A binder for this site on a U-box domain-containing protein from Mesangiospermae had to cover a chemically mixed, largely helical surface, where aliphatic and aromatic side chains lay among charged groups that are costly to take out of water.

Target sequence: MLTSLAVVEVNKATIGAYPYAIRALVSLLRDGKSREQKEAATALYTICLFPDNRRRAVECGVVSILIRIAESGLERAVEVLGLLAKCKEGREEMERFNGCVGILVRVLENGSSRGVQYALLTLNLLCSYSERMRVEAKNEGALAICVGLVEDDNERIGKNASNLVQILSGNQSMR

The starting minibinder, 74 residues long: MAEFGLFFQRELRKLGLSSKEARELAKEAYILMQSAAEMDDEGVEDLTEEKIEKRVAQRAPAFAKEFDELMAAA

Computed backbone of the complex, before any changes:
């Protein structure tokens, strides 16, 4: 009985205790070594699958940390950014970070299949909600890169690249 | 993952959790992380809260055992 209740309570408490977990993970991302940063980003990715935790993570100041870690080459950070871009607060923080779009476009050029997939997700979300992000993505050369990705063997990459091409080409509020 | 489990528990204890609470929360986080990774490897496109909770319920015994083995080896 007690053990069964503890397992159920910890599962629900894990959702209710996510502020503690998120604060601990942010500390590791800020101060940890590369391997520790990768594992912390993996944990944060999993936690941010729950929508309520996306805003909680953004409020802990993790977006700028993730962008810098993504710039250093840790693609798992791009995966977390993709989830955080699903909430308004996350997109706003990414817009405020000078060079965020450029870092994402370089992942499109140089990343693994999974890194490219999540960079496309992030750019699609940013560009869907912001004309400034669409302009910046075009200035960074995203359109030509995405045209090349439309025929990618990975179906998600091809689909999301095609969608971003449409957003960047077809948008005449920017057209 | 063993190094992460130990570090995460240490950070949780700094926030005021007991050693037992920190270990149980780290175990639940491990179960959640491994469940999500398994679904991601399978190509599940719509990783929703409901789908994750269902997978966690199915996989918790096996992943809990893995966590205990990792901590004993660390």
């Amino acid at each position: 009985m007690l053990t069964s209740l503890a397992v159920v309570e910890v599962n629900k408490a894990t959702i209710g205790a996510y502020p503690y977990a998120i604060r601990a993970l942010v500390s590791l991302l800020r101060d940890g070594k590369s391997r520790e940063q990768k594992e912390a980003a993996t944990a944060l990715y999993t936690i941010c699958l729950f929508p309520d935790n996306r805003r909680r993570a953004v409020e802990c100041g993790v977006v700028s940390i993730l962008i810098r870690i993504a710039e250093s080459g840790l693609e798992r950070a791009v995966e977390v950014l993709g989830l955080l871009a699903k909430c308004k607060e996350g997109r706003e923080e990414m817009e405020r970070f000078n060079g965020c779009v450029g870092i994402l476009v370089r992942v499109l050029e140089n990343g693994s299949s999974r890194g490219v997939q999540y960079a496309l997700l992030t750019l699609n979300l940013l560009c869907s909600y912001s004309e400034r992000m669409r302009v910046e993505a075009k200035n960074e050369g995203a359109l030509a890169i995405c045209v090349g990705l439309v025929e990618d063997d990975n179906e998600r990459i091809g689909k999301n690249a095609s969608n971003l091409v449409q957003i960047l080409s077809g948008n005449q509020s920017m057209r | 993952m063993a190094e992460f489990g130990l570090f995460f528990q240490r950070e949780l204890r700094k926030l005021g959790l007991s050693s037992k609470e920190a270990r149980e929360l780290a175990k639940e986080a491990y179960i959640l992380m491994q469940s999500a990774a398994e679904m991601d490897d399978e190509g599940v496109e719509d990783l929703t809260e409901e789908k994750i909770e269902k997978r966690v319920a199915q996989r918790a015994p096996a992943f809990a055992k893995e966590f205990d083995e990792l901590m004993a080896a660390a």

All structures and outcomes here came from a prediction model, not from measurement, and real binding may differ. Replacements were all in the binder, and each design was compared with the parent sequence, meaning the best one so far.

## Design 1: Leu15, Glu28, Met33 and Leu47

The model was given p.Leu15Met + p.Glu28Asp + p.Met33Arg + p.Leu47Tyr, and binding appeared about unchanged. Binder Met33 had rested on target Ala43 and Thr46, whereas Arg33 met target Thr42 and formed a salt bridge with Glu39. The binder shifted, and its Met1 lost a backbone hydrogen bond to that glutamate. Gains and losses may have cancelled, and the parent sequence stayed.

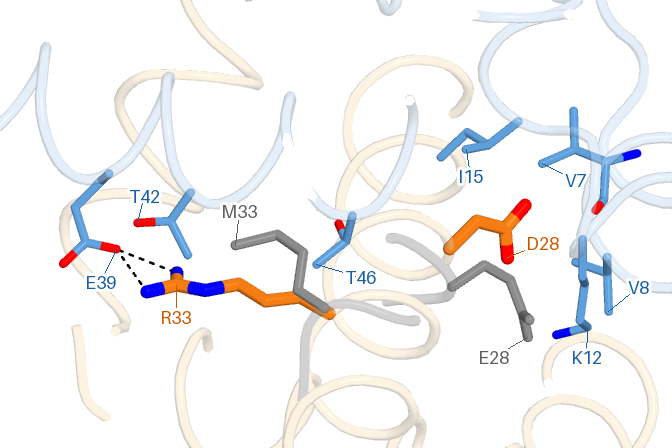
p.Met33Arg + p.Glu28Asp, with old side chains gray, new ones orange and target residues, including Ile15, Glu39 and Thr42, blue. These views use one predicted model apiece and draw its polar contacts as dashes; a bond that most other predictions lack is treated as absent in the text.

## Design 2: Asp40 and Glu45

The predicted affinity of p.Asp40Tyr + p.Glu45Ala came out behind. Binder Asp40 had only grazed target Tyr45, Arg114 and Tyr118, while binder Glu45 had no steady partner. Removing an acid near an arginine may have hurt, but the variant could not be placed reliably.

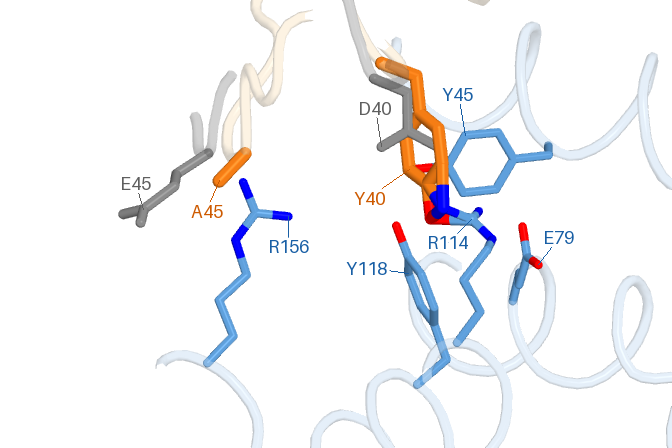
p.Asp40Tyr + p.Glu45Ala, with target Tyr45, Arg114 and Tyr118.

## Design 3: Phe8 and Ile52

Modeling p.Phe8Ile + p.Ile52Phe suggested poorer binding. Binder Phe8 had lain against target Ala21, and binder Ile52 against target Phe50. Both positions stayed hydrophobic, so shape was a plausible problem, though no dependable pose emerged.

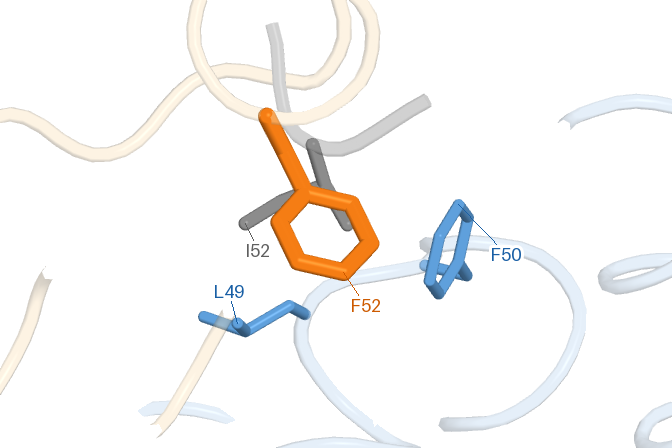
p.Ile52Phe, with target Leu49 and Phe50.

## Design 4: Phe4

When p.Phe4Lys was modeled, binding appeared severely impaired. Phe4, in the binder's first helix, had covered target Leu25 and Ala43. The variant's placement was uncertain, but those nonpolar partners would presumably offer a charged amine nothing in return for its lost water.

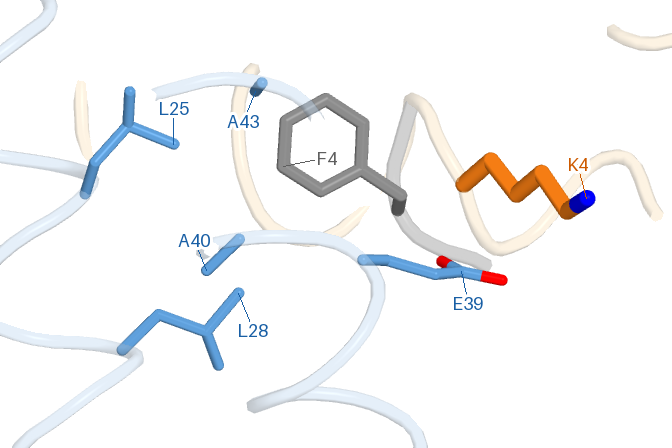
p.Phe4Lys laid onto the parent's pose, with target Leu25, Glu39 and Ala43.

## Design 5: Phe4, Phe7, Glu53 and Val56

For p.Phe4Met + p.Phe7Tyr + p.Glu53Tyr + p.Val56Asn, computed affinity trailed the parent sequence. Binder Phe4 and Phe7 had both touched the target, the latter at Leu28, while the other two positions lacked steady contacts. That cast suspicion on the first helix, without a trustworthy pose to confirm it.

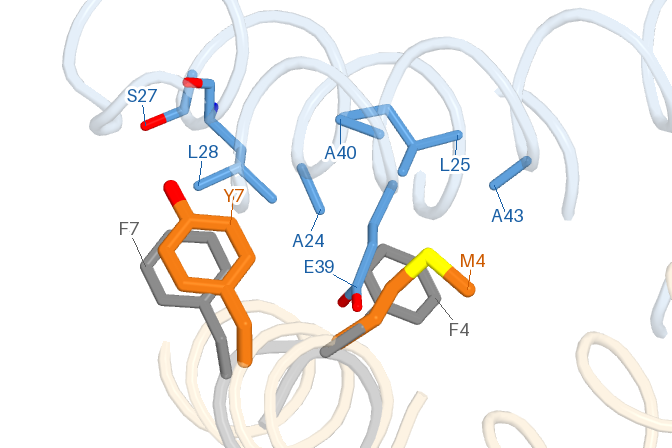
p.Phe4Met + p.Phe7Tyr laid onto the parent's pose, with target Leu25, Leu28 and Ala43.

## Design 6: Phe4

The prediction for p.Phe4Ser pointed to much poorer binding. No convincing pose formed. Small, polar serine probably could not fill the space over target Leu25 and Ala43.

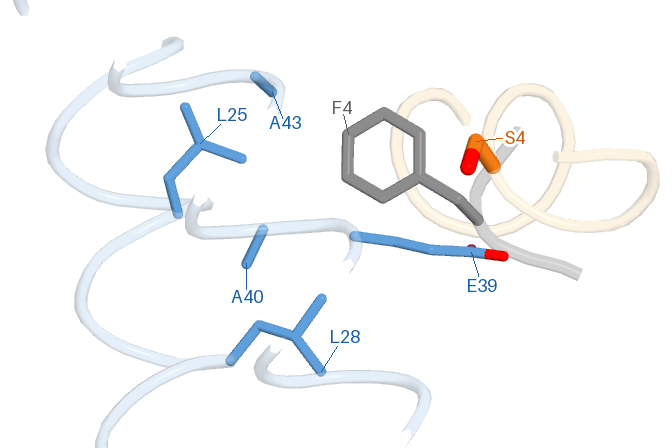
p.Phe4Ser laid onto the parent's pose, with target Leu25, Leu28 and Ala43.

## Design 7: Glu11, Ser19, Met33 and Glu45

Modeled together, p.Glu11Gln + p.Ser19Asp + p.Met33Gln + p.Glu45Asp appeared to impair binding. Of these binder positions, only Glu11 and Met33 had held steady contacts. A polar amide may have suited target Ala43 and Thr46 less than methionine did, but the new contacts were unresolved and no replacement was isolated.

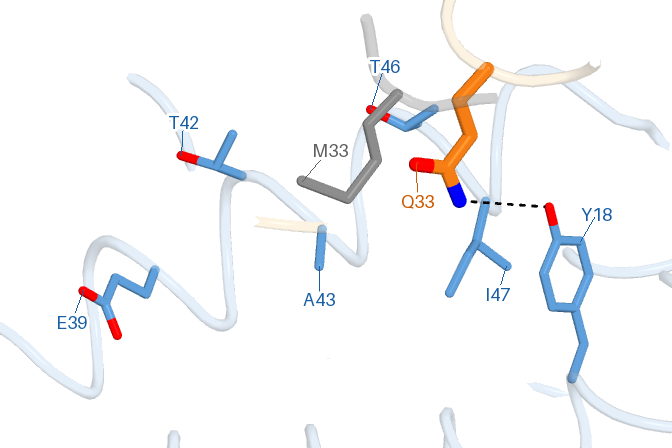
p.Met33Gln, with target Thr42, Ala43 and Thr46.

## Design 8: Glu11 and Leu12

The expected affinity of p.Glu11Asp + p.Leu12Asn fell far behind. Binder Glu11 had leaned on target Ala24, and binder Leu12 on target Tyr20. Both replacements offered less nonpolar surface, a plausible cause, although the variant had no reliable pose.

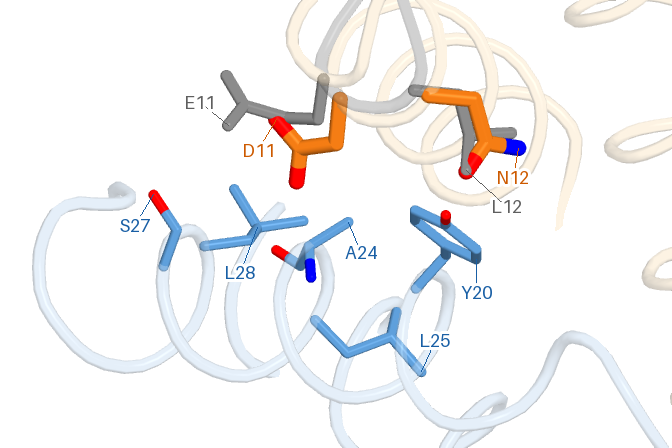
p.Glu11Asp + p.Leu12Asn laid onto the parent's pose, with target Tyr20, Ala24 and Ser27.

## Design 9: Asp40

Modeling p.Asp40Glu suggested much better binding. Where Asp40 in the binder's second helix had merely skimmed the surface, Glu40 formed salt bridges with target Arg76 and Arg114. One extra methylene apparently brought the same charge within reach. The pose also shifted, and binder Glu11 gained a hydrogen bond to target Ser27. This became the parent sequence.

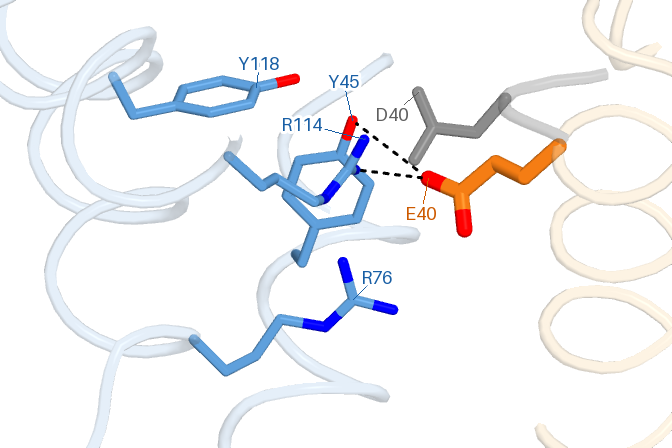
p.Asp40Glu, with target Tyr45, Arg76 and Arg114.

## Design 10: Phe8

In the model, p.Phe8Leu appeared to weaken binding. Binder Phe8 had by now spanned target Ala21, Ala24 and Leu25, whereas leucine touched Leu25 and Leu28. Binder Phe4 also traded target Ala43 for Ala40. This rearranged packing seemed less favorable in this background.

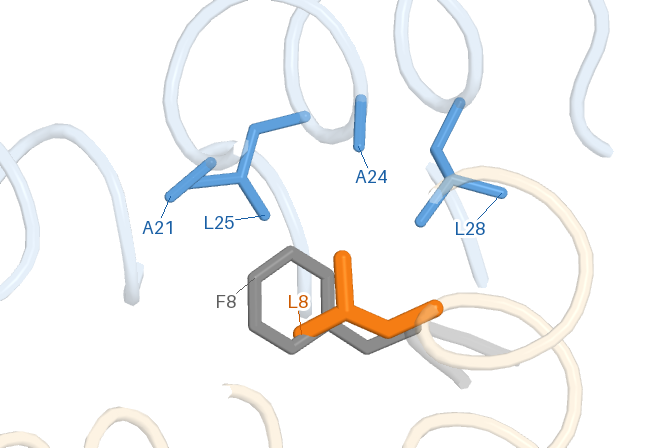
p.Phe8Leu, with target Ala21, Ala24, Leu25 and Leu28.

## Design 11: Glu3 and Phe8

The computed affinity of p.Glu3Arg + p.Phe8Leu came out behind. Binder Leu8 again missed target Ala21 and Ala24. Binder Glu3 had formed a salt bridge with target Arg35, while Arg3 found no steady partner, possibly a further cost.

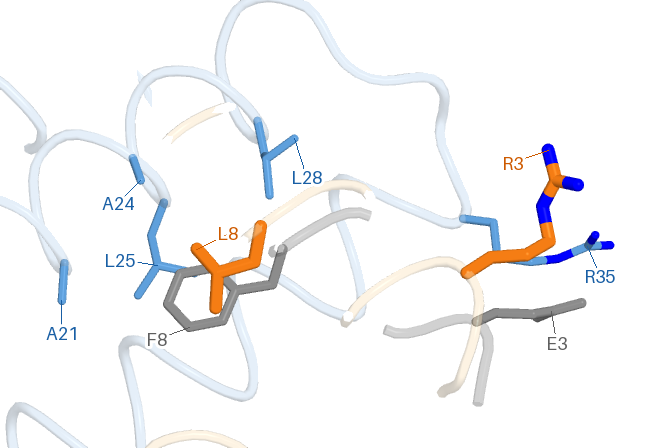
p.Glu3Arg + p.Phe8Leu, with target Leu25, Leu28 and Arg35.

## Design 12: Ala36 and Val56

The prediction for p.Ala36Val + p.Val56Ile indicated better binding. In the binder's second helix, Val36 kept alanine's contact with target Thr46 and added Leu49. In its third, Val56 had pressed on target Lys12, while Ile56 only brushed Asn11 and Lys12. Extra hydrophobic packing at position 36 seemed the likelier cause, though neither replacement was tested alone. Both were carried forward.

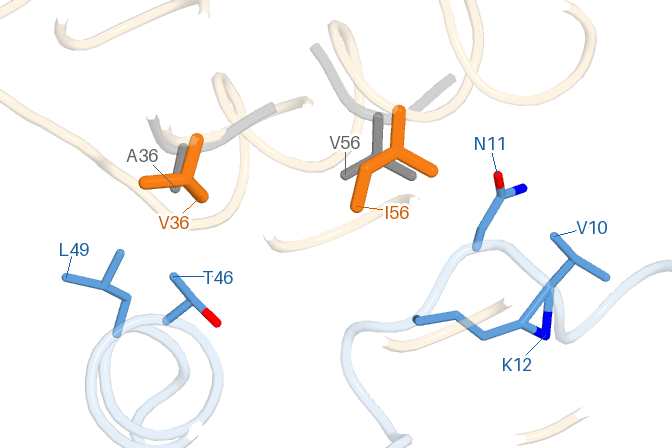
p.Ala36Val + p.Val56Ile, with target Lys12, Thr46 and Leu49.

## Design 13: Phe4 and Glu11

With p.Phe4Leu + p.Glu11Asp, modeled binding appeared greatly impaired. Binder Leu4 kept target Glu39 but lost Leu25 and Ala43. Binder Asp11 still hydrogen-bonded to target Ser27 but lost Leu28, and the salt bridge from binder Arg10 to target Glu36 disappeared. Both replacements preserved chemical class, so reach probably mattered.

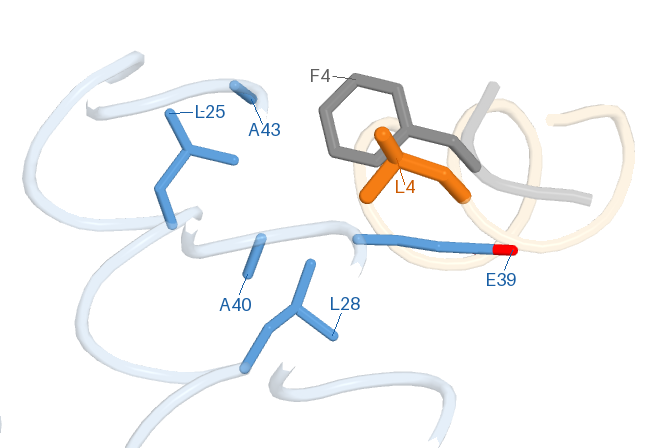
p.Phe4Leu, with target Leu25, Glu39 and Ala43.

## Design 14: Phe4 and Leu47

The predicted affinity of p.Phe4Tyr + p.Leu47Phe fell short of the parent sequence. Binder Tyr4 kept target Glu39 and Ala43 but lost Leu25, perhaps because its hydroxyl fitted that nonpolar spot poorly. Binder loop position 47 still touched target Leu49, though it could have contributed too.

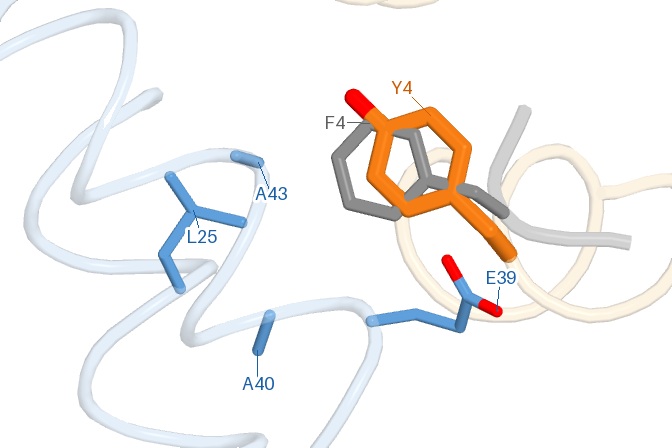
p.Phe4Tyr, with target Leu25, Glu39 and Ala43.

## Design 15: Phe7, Phe8, Glu53 and Ala60

Modeling p.Phe7Ala + p.Phe8Leu + p.Glu53Lys + p.Ala60Arg suggested better binding, and all four were kept. Binder Ala7 retained target Leu28 and Glu36, while binder Leu8 met target Ala24, Leu25 and Leu28. Binder Lys53 stayed on target Phe50, and binder Arg60 had no steady contact.

Leu8 had featured in two losing designs, so a smaller neighbor at position 7 may have let it settle differently. Binder Phe4 gained target Leu28 and Ala40, but had also done so in design 11, so the contacts did not fully explain the result.

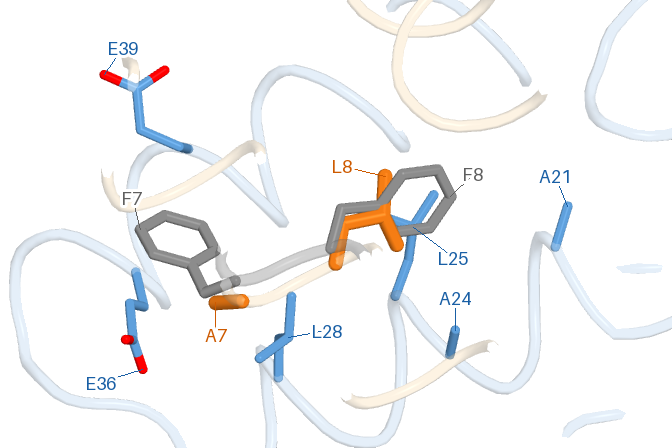
p.Phe7Ala + p.Phe8Leu, with target Ala24, Leu25, Leu28 and Glu36.

## What the predictions favored

Design 15 was the best overall, with predicted binding far better than the start. It carried p.Phe7Ala + p.Phe8Leu + p.Ala36Val + p.Asp40Glu + p.Glu53Lys + p.Val56Ile + p.Ala60Arg.

Final sequence: MAEFGLALQRELRKLGLSSKEARELAKEAYILMQSVAEMEDEGVEDLTEEKIKKRIAQRRPAFAKEFDELMAAA

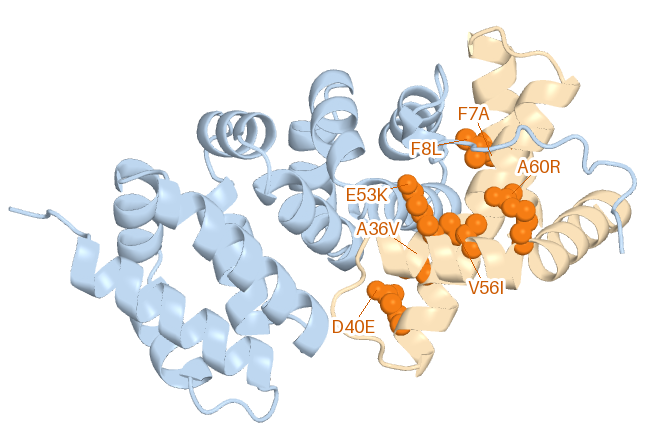
The final complex, with the target pale blue, the binder pale orange and side chains that differ from the start as orange spheres.

The predictions favored two hydrophobic patches and a well-placed acid. In the first patch, binder Phe4, Leu8, Leu12 and Leu15 covered target Tyr20, Ala24, Leu25 and Leu28, with binder Glu11 hydrogen-bonding to target Ser27. In the second, binder Leu32, Met33, Val36, Leu47 and Ile52 covered the target from Thr42 to Phe50. The clearest single gain came from glutamate at binder position 40, which finally paired with target Arg114 and hydrogen-bonded to Tyr45.

The predictions argued against replacing binder Phe4, since every design that did so lost ground, even with leucine or tyrosine, although only lysine and serine were tested alone. They also disfavored combinations that shortened Glu11, made Leu12 polar or reversed the charge of Glu3. Leucine at binder position 8 was favored only in a combination that included alanine at position 7.